# Shaping an antibody interface against ThiS

The starting design was an antibody Fv modelled against bacterial ThiS, a small sulfur carrier in thiamine biosynthesis.

Target sequence: MTIQLNGERYEVSESLTVEALLARLEIDGRRVAVELNELVVKKAAYADTVVRDGDAVEVVNFVGGG

Starting design: VH: EVQLQQSGPELVKPGASVKISCKASGYTFRHYAMNWVKQSHGKSLEWIGNILPLIDEISYNQKFKGKATLTVDKSSTTAYMELRSLTSEDSAVYYCTRYNEVYPHEEYWGQGTTLTVSS VL: DIVMTQSHKFMSTSVGDRVSITCKASQDGNYKVAWYQQKPGQSPKLLIYSTSNRHTGVPDRFTGSGSGTDFTFTISSVQAEDLAVYYCQQYSYETLTFGGGTKLEIK

Predicted structure:
């Protein structure tokens, strides 16, 4: 399936939770905020929120630098 | 294209406050933390803190807690930093900067705002 | 706070030389280190992120390396336009901290 990740096409073989997507990207979920289809996903909902084909995902970090 | 346009130079007296602006354009403002950095003349860079507009989350360098206040206006895509109780030690160039370490990696800096605190 | 120390404030070199600038963290840790270039009158520019990755558009002559507490930024063949101050920065641990800078002068 194909999603939009931070404004760019990103391909994954299967649907996955936000938690699994962050793990696949090697991102510490505590250091980011996530928006799925223009709605904020709270950290408590990462494991229960499924990303599907065509979804728009924004993963944003709040710590500066680099 | 992405631009961060900062407000102009400030000459202020000790004890006053100043509010420096950083107008962002060319990207979705809520998706990126806005960082603020101080550079004193002839000295290194110091991170002041950041604010993520998506969730209104603010982190401060402890050195600048009580000195700096970070806010955003999402409707005008503008970040603000207010510095209070100014002393000569606050005289510096202040930058706003935006980056995305997650994919893709892009970084942008404002042009800097020179603050001079003089009696 | 993590102190990032650049032991040399000034380095003098010639066009075509290889130069290395060092940066040492004050404590053990797992660091992501960035390197910035600041030319006179300009804002800082990111060259290296995550210790060894070149930022988009950065020439191949700029490299970063290191692990533990010791980090190195190298210019393999210095060009005249590389006259600048270079800063390291760690961004793994809050508060984010920069090195004191190393001014590279071209003979």
């Amino acid at each position: 399936m194909t999603i939009q990740l931070n404004g760019e096409r990103y391909e994954v073989s299967e649907s996955l939770t936000v938690e699994a997507l962050l793990a696949r990207l090697e991102i510490d979920g505590r250091r980011v905020a996530v928006e799925l289809n223009e709605l904020v996903v709270k950290k408590a909902a990462y494991a229960d929120t499924v990303v599907r084909d065509g979804d728009a995902v924004e993963v944003v970090n709040f710590v500066g630098g680099g | 294209e992405v631009q961060l346009q900062q407000s102009g130079p400030e000459l202020v007296k000790p004890g006053a406050s100043v509010k420096i602006s950083c107008k962002a354009s060319g990207y979705t403002f809520r998706h990126y933390a806005m960082n603020w950095v101080k550079q004193s003349h002839g000295k290194s860079l110091e991170w002041i803190g950041n604010i993520l507009p998506l969730i209104d989350e603010i982190s401060y360098n402890q050195k600048f807690k009580g000195k700096a206040t970070l806010t955003v206006d999402k409707s005008s895509t503008t970040a603000y930093m207010e510095l209070r109780s100014l002393t000569s030690e606050d005289s510096a160039v202040y930058y706003c900067t935006r980056y995305n370490e997650v994919y893709p990696h892009e970084e942008y800096w404002g042009q800097g705002t020179t603050l001079t605190v003089s009696s | 706070d993590i102190v990032m120390t650049q032991s040399h404030k000034f380095m003098s070199t010639s066009v075509g030389d290889r130069v290395s600038i060092t940066c040492k963290a004050s404590q053990d840790g797992n660091y992501k280190v960035a390197w910035y270039q600041q030319k006179p009158g300009q804002s800082p520019k990111l060259l290296i992120y995550s210790t060894s990755n070149r930022h988009t558009g950065v020439p191949d002559r700029f490299t970063g390396s290191g692990s533990g507490t010791d980090f190195t930024f190298t210019i393999s063949s210095v060009q005249a336009e590389d006259l600048a101050v270079y800063y390291c920065q760690q961004y793994s641990y809050e508060t984010l901290t920069f090195g004191g800078g190393t001014k590279l002068e071209i003979k």

All structures and binding effects described here were computed, and none is an experimental finding. Numbering is sequential along each chain. Antibody residues are marked heavy or light, and all others belong to ThiS.

The Fv sat over the target's last strand and glycine-rich tail. Heavy Arg30 and heavy His31 made polar contacts with target Glu35, while CDR-H2 gathered around Phe62. CDR-H3 reached Glu8 and Val59, and the light chain met Arg31 and the end of the tail. Each candidate was compared with the parent sequence, meaning the best design up to that point.

## The tail and the last strand

The first candidate combined heavy Tyr99→Phe with light Leu96→Trp. The tyrosine had lain along the tail, hydrogen-bonded to the Val63 backbone, and the leucine had rested against Val63. With these substitutions, the predicted interaction was essentially undisturbed, and the parent was kept. The phenylalanine only grazed Asn61, the tryptophan still met Val63, and heavy Glu101 gained a salt bridge to Arg31. The tyrosine's hydrogen bond therefore seemed replaceable.

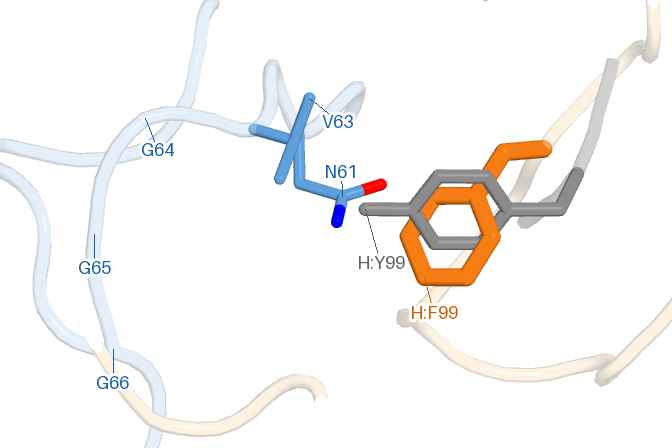
Heavy Tyr99→Phe near target Asn61 and Val63 through Gly66, with the old side chain gray, the new one orange and target residues blue. Only one of the repeated predictions is pictured each time, with dashes for its possible hydrogen bonds; some don't hold up in repeat predictions, and the text doesn't count them.

Heavy Arg30→Ser and heavy Leu52→Asp replaced an arginine paired with Glu35 and a leucine lying against Val60 and Phe62. Relative to the parent, the candidate was predicted to be a poorer binder and was set aside. It could not be placed reliably on ThiS. Losing the salt bridge or putting a charge against a nonpolar patch could each have been responsible.

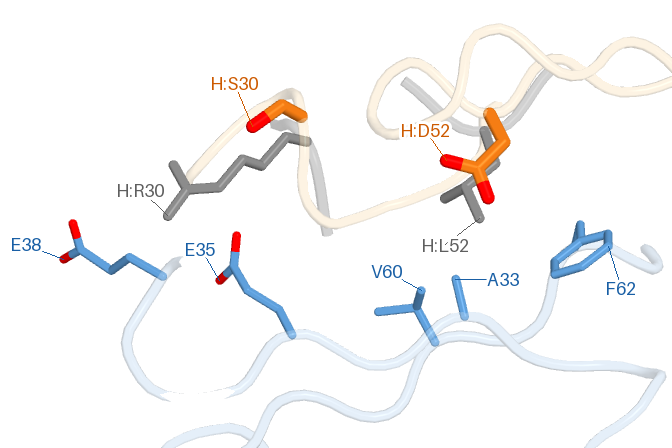
Heavy Leu52→Asp and heavy Arg30→Ser, overlaid on the parent's pose near target Glu35, Val60 and Phe62.

Heavy Leu52→Ala shortened the same leucine, while heavy Glu101→Ile replaced a glutamate that only brushed Asn61. The model indicated a stronger interface, and this candidate became the parent sequence. The alanine scarcely reached Phe62, but the isoleucine settled against Ile27, Val59 and Asn61. Nearby, heavy Asn100 bonded to Asn6 and heavy Val102 met Leu5 and Asn6, although heavy Tyr103 lost its hydrogen bond to Glu8. A branched hydrocarbon probably suited this largely nonpolar surface better than a carboxylate, though neither substitution was tested alone.

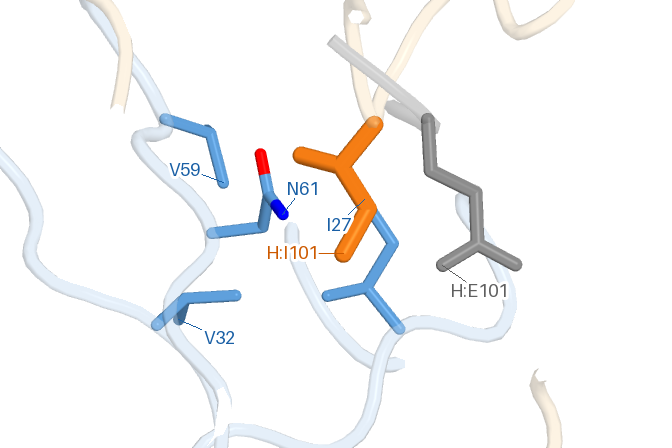
Heavy Glu101→Ile among target Ile27, Val32, Val59 and Asn61.

## The light chain beside Arg31

Light Tyr91→Leu and light Glu94→Asp altered residues that by now only skimmed Arg31 and, for the glutamate, Val63. Owing to the pair, the predicted interaction was reinforced, and both were carried forward. The leucine found no lasting partner and the aspartate's contacts stayed marginal, so neither explained the gain directly. Elsewhere, light Lys32 formed a salt bridge with Glu26 and heavy Ser59 met Phe62, suggesting an indirect effect.

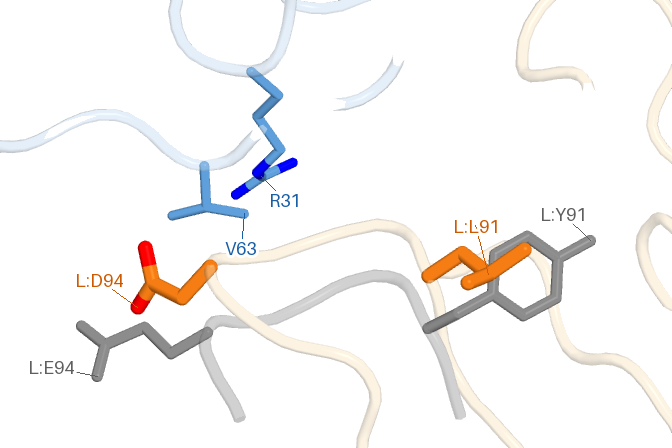
Light Glu94→Asp and light Tyr91→Leu near target Arg31 and Val63.

## The heavy loops around Phe62

Heavy Ala33→Phe and heavy Ile55→Tyr introduced aromatic rings. The alanine had just reached Val60 and Asn61, and the isoleucine had covered target Ala33, Val40 and Phe62. Against the parent, the candidate was predicted to be a far poorer binder and was dropped. No dependable pose emerged, perhaps because one or both rings lacked room.

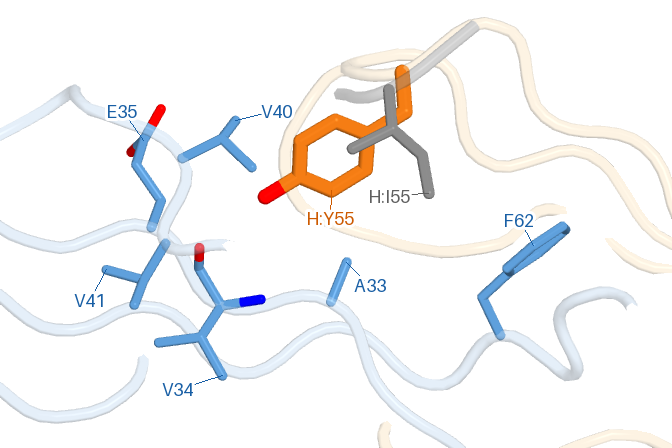
Heavy Ile55→Tyr, overlaid on the parent's pose near target Ala33, Val40 and Phe62.

Heavy Asn50→Trp changed a neighbor of Phe62, and heavy Ile101→Asn replaced the side chain spanning Ile27, Val32, Val59 and Asn61. In the model the interface weakened, so the parent stood. The pose shifted: the tryptophan met Phe62 and Val63, the new asparagine bonded to Asn61 and the tail backbone, and heavy Glu57 and heavy Ser59 left Phe62. The added hydrogen bonds apparently did not repay the lost packing.

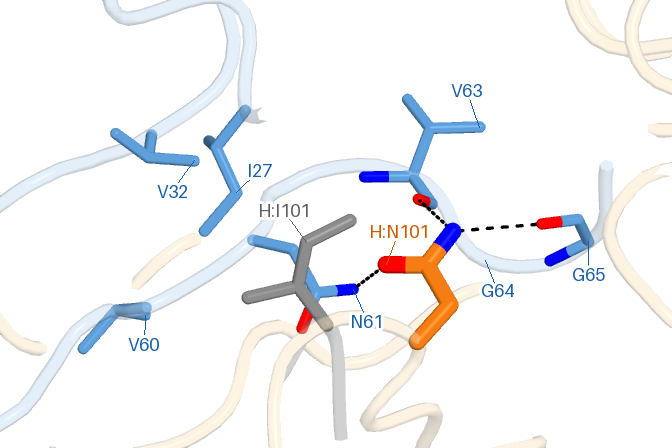
Heavy Ile101→Asn with target Ile27, Val32, Asn61, Val63 and Gly65.

Next came heavy Tyr32→Val and heavy Ser59→Arg. The tyrosine had grazed Asn6 and Val60, while the serine had touched Phe62 and bonded to the Val63 backbone. The predicted interaction was severely undermined, and neither substitution was kept. The valine had no stable contact, the arginine met Phe62 without the serine's bond, and light Lys32 lost its bridge to Glu26. A long, charged side chain may have fitted poorly so near the target backbone, or the tyrosine may have braced its own loop.

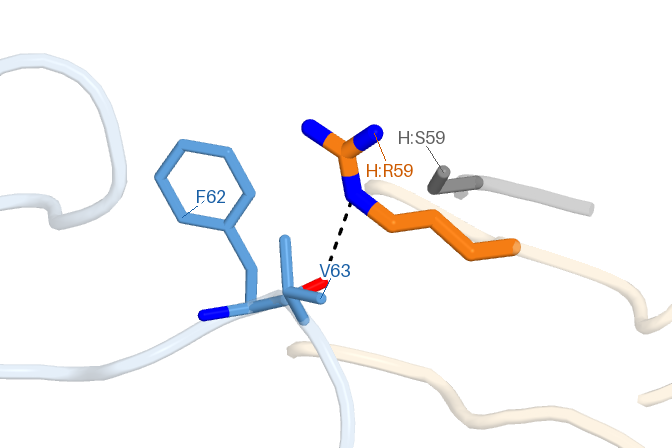
Heavy Ser59→Arg beside target Phe62 and Val63.

Heavy Glu57→Met altered another neighbor of Phe62, and heavy Ile101→Pro revisited the isoleucine lying across Ile27, Val32, Val59 and Asn61. The candidate was expected to bind less well than the parent and was discarded. Methionine preserved the Phe62 contact, but proline retained only Val59 and Asn61. Like asparagine, it gave up Ile27 and Val32, which suggested that reaching them mattered.

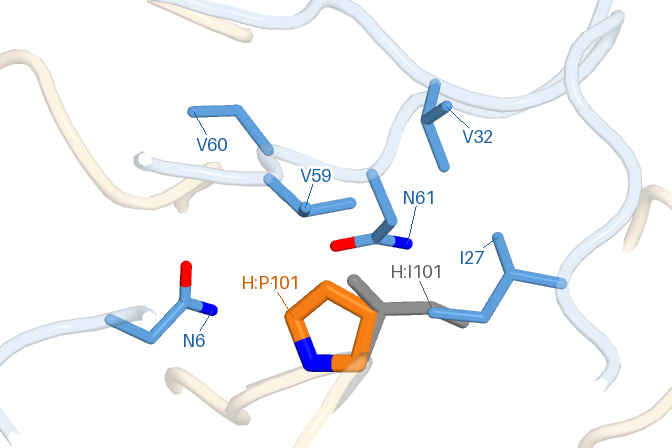
Heavy Ile101→Pro with target Ile27, Val32, Val59 and Asn61.

## The flanks at Glu8 and Arg31

Heavy Tyr103→Glu replaced a ring resting on Asn6 and Glu8, and light Asp94→Gly removed a side chain loosely touching Arg31 and Val63. The model reported a weaker interface, and the parent was retained. The glycine's backbone bonded to Arg31, but the glutamate held no contact, and neighboring heavy residues lost Val32 and Leu25. Loss of the ring and repulsion from Glu8 were plausible causes.

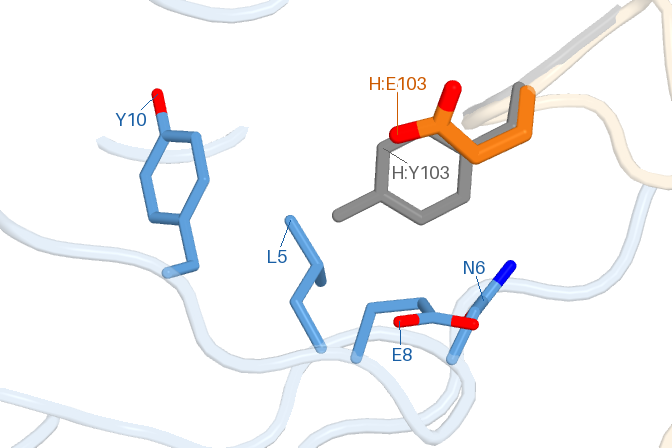
Heavy Tyr103→Glu near target Leu5, Asn6, Glu8 and Tyr10.

Light Asp94→Val and light Thr95→Tyr changed residues at the fringe of Val63, the aspartate also brushing Arg31. The computed interaction was largely undisturbed, and the parent stayed. Both new side chains merely skimmed the tail, probably burying too little surface to matter.

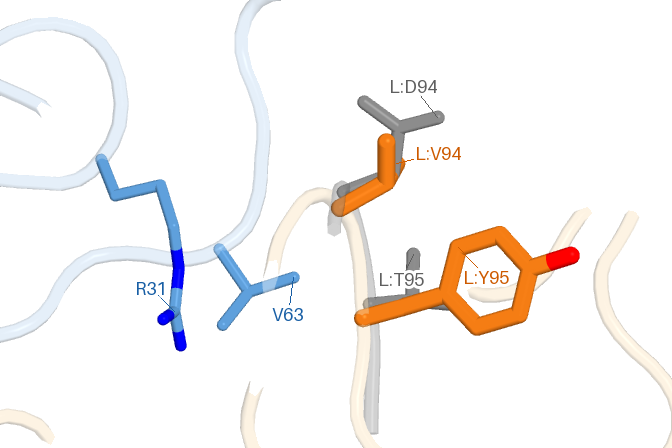
Light Asp94→Val and light Thr95→Tyr near target Arg31 and Val63.

Heavy Asn100→Asp and heavy Glu106→Arg replaced an asparagine bonded to Asn6 and a glutamate lying close to Glu8. Compared with the parent, the candidate was predicted to be a better binder, and it became the new parent sequence. The aspartate kept the hydrogen bond and fitted against Asn6, while the arginine bonded to the Asn6 backbone and formed a salt bridge with Glu8. Turning repulsion into attraction was the likeliest explanation, though the aspartate may have contributed.

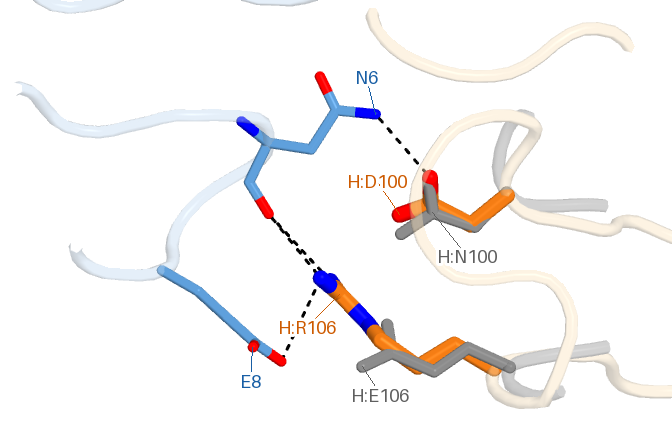
Heavy Glu106→Arg and heavy Asn100→Asp beside target Asn6 and Glu8.

Heavy Tyr99→Ile and light Asp94→Gly followed. In this parent, the tyrosine leaned on Asn61 and the aspartate formed a salt bridge with Arg31. The model left the interface about as strong as before, and the pair was not adopted. Both new residues made only faint contacts, while heavy Ile55 gained Val40 and light Leu91 gained Asn61. Neither the ring nor the salt bridge appeared essential.

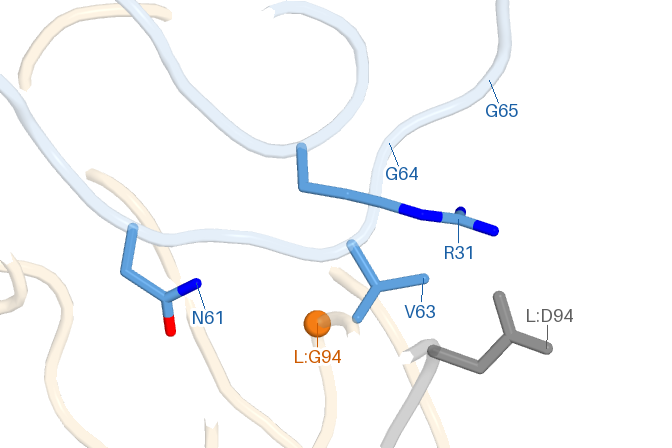
Light Asp94→Gly near target Arg31, Asn61 and Val63.

## Both chains around Leu25 and Val63

Light Lys32→Gly and light Leu96→Ala trimmed a lysine that now only grazed Leu25 and Glu26 and a leucine with no persistent target contact. As a result, the predicted interaction was greatly undermined, and the parent was kept. The glycine made no stable contact, the alanine brushed Val63 and Gly64, and heavy-chain hydrogen bonds to the tail rearranged. These contacts did not explain so large a loss; the original residues may have supported the antibody's loops.

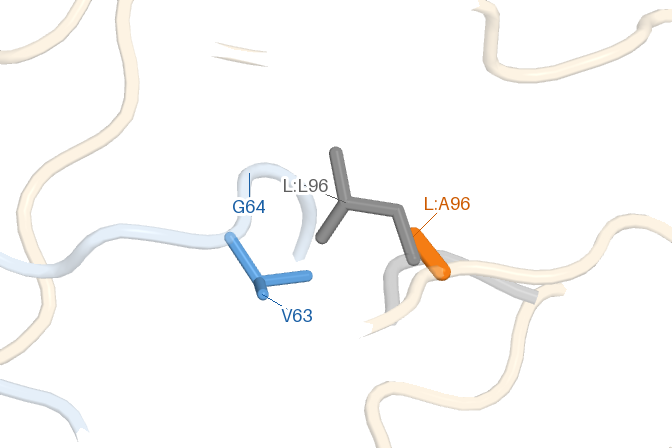
Light Leu96→Ala near target Val63 and Gly64.

Heavy Val102→Ile enlarged a residue nestled among Leu5, Asn6, Leu25 and Val59, while light Leu96→Ile reshaped the same unengaged leucine. The candidate was predicted to bind more poorly than the parent and was dropped. Light Ile96 reached Val63, but heavy Ile102 lost Leu25. Valine may have fitted that hollow more closely, although altered branching in the light chain could also have been costly.

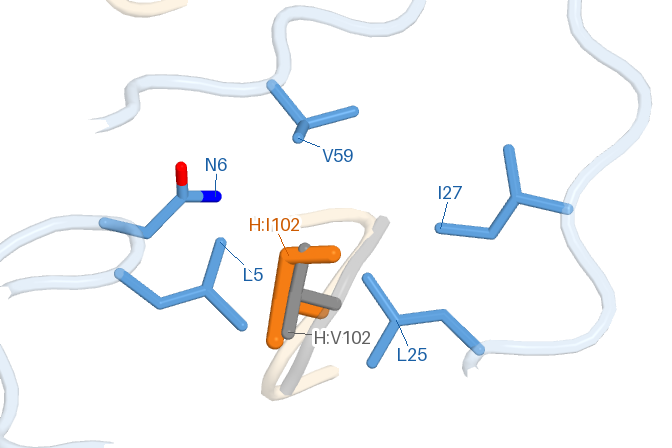
Heavy Val102→Ile among target Leu5, Asn6, Leu25 and Val59.

Heavy Ala33→Asn and heavy Ser59→Thr changed the alanine bordering Val60 and Asn61 and the serine bonded to the Val63 backbone. According to the model the interface weakened, and neither was retained. Yet the asparagine bonded to the Asn61 backbone, and the threonine kept the serine's bond while pressing against Val63 and Gly64. The contacts offered no clear reason, though crowding or the cost of burying an amide was possible.

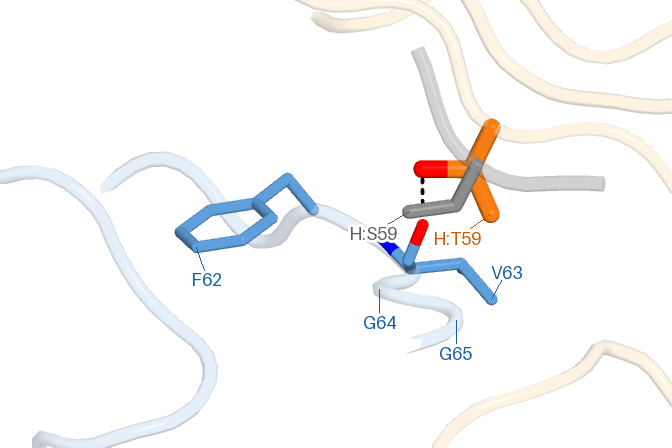
Heavy Ser59→Thr beside target Phe62 through Gly65.

Heavy Asn50→Asp and light Asp94→Glu modified a contact with Val63 and the salt bridge to Arg31, respectively. The predicted interaction was practically undisturbed, so the parent remained. Heavy Asp50 met Phe62 and Val63 and bonded to the latter's backbone, whereas light Glu94 lost the bridge. Small gains and losses may have cancelled.

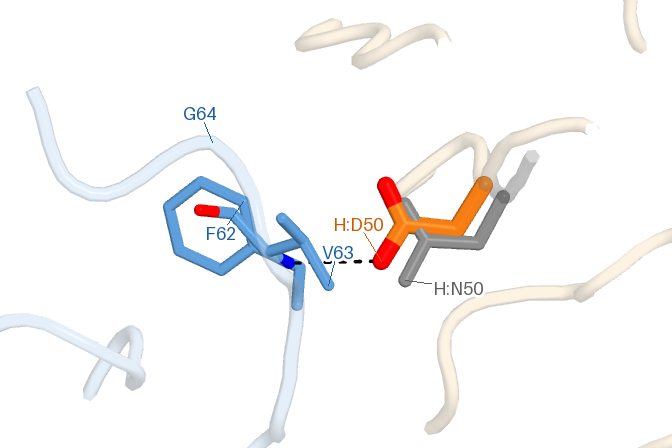
Heavy Asn50→Asp beside target Phe62, Val63 and Gly64.

## CDR-H3 from Asn61 to Glu8

Heavy Tyr99→Asp replaced the ring against Asn61, and light Leu96→Ile again changed the leucine lacking a regular partner. Against the parent, the candidate was predicted to be a much poorer binder and was set aside. No trustworthy placement was found. Since phenylalanine and isoleucine had been tolerated at heavy position 99, burying a charge there was a likely cause, possibly compounded by the light-chain substitution.

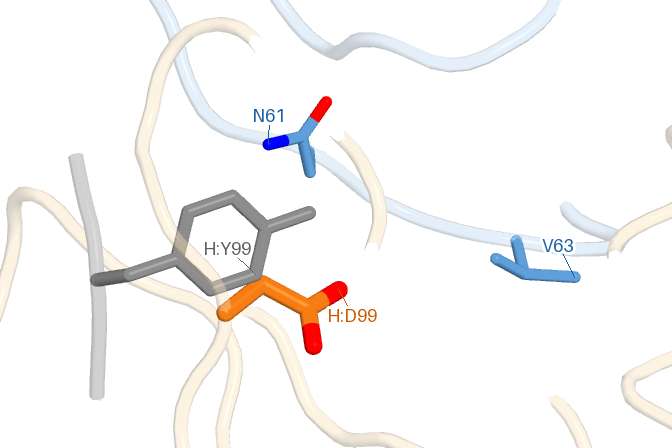
Heavy Tyr99→Asp near target Asn61 and Val63.

Heavy Tyr103→Glu was paired with heavy Arg106→Glu. The tyrosine had covered Asn6 and Glu8 and bonded to the Leu5 backbone, while the arginine had engaged Glu8 and the Asn6 backbone. The model showed a sharply weakened interface, and the parent stood. Neither glutamate held a contact, and heavy Val102 lost Leu25. As earlier candidates had suggested, acids at these positions were probably repelled by Glu8.

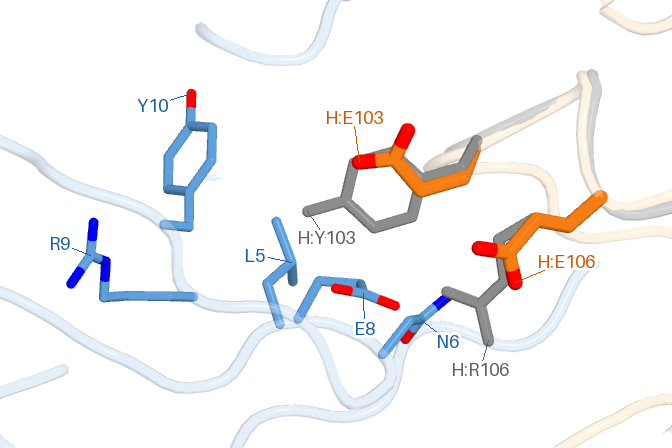
Heavy Tyr103→Glu and heavy Arg106→Glu near target Leu5, Asn6 and Glu8.

## The whole interface

The best design carried heavy Leu52→Ala, heavy Asn100→Asp, heavy Glu101→Ile, heavy Glu106→Arg, light Tyr91→Leu and light Glu94→Asp. It was predicted to bind far better than the starting design, with a confidently modelled interface.

Final design: VH: EVQLQQSGPELVKPGASVKISCKASGYTFRHYAMNWVKQSHGKSLEWIGNIAPLIDEISYNQKFKGKATLTVDKSSTTAYMELRSLTSEDSAVYYCTRYDIVYPHREYWGQGTTLTVSS VL: DIVMTQSHKFMSTSVGDRVSITCKASQDGNYKVAWYQQKPGQSPKLLIYSTSNRHTGVPDRFTGSGSGTDFTFTISSVQAEDLAVYYCQQLSYDTLTFGGGTKLEIK

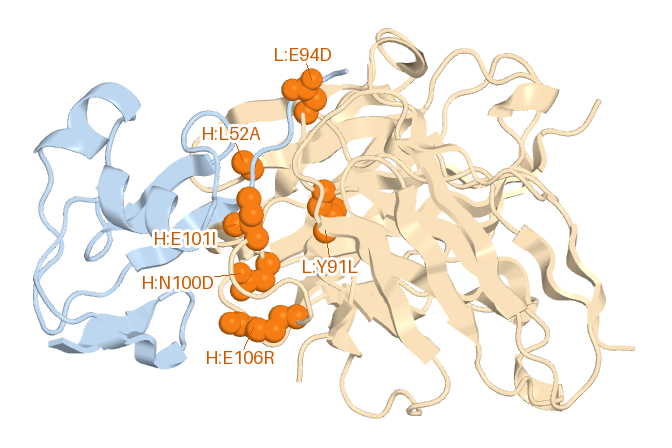
The final complex, with ThiS pale blue, the antibody pale orange and side chains that differ from the start as orange spheres.

The predictions favored a CDR-H3 that matched both the nonpolar surface of ThiS and its polar rim. Isoleucine at heavy 101 and valine at heavy 102 covered Leu5, Leu25, Ile27, Val32 and Val59. Beside them, a hydrogen-bonding residue at heavy 100, tyrosine at heavy 103 and a positive charge at heavy 106 complemented Asn6 and Glu8.

Along Val60 to Val63, the favored designs had small residues at heavy 33, 52 and 59. They also kept heavy Arg30 and heavy His31 at Glu35, along with light Lys32 and light Leu96. Heavy 99 accepted aromatic or branched nonpolar side chains, and light 94 was permissive.

Because substitutions came in pairs, these individual preferences remained inferences. On balance, the predictions argued against acids at heavy 52, 99, 103 and 106, against added bulk at heavy 33, 55 and 59, and against trading nonpolar coverage at heavy 101 for extra hydrogen bonds.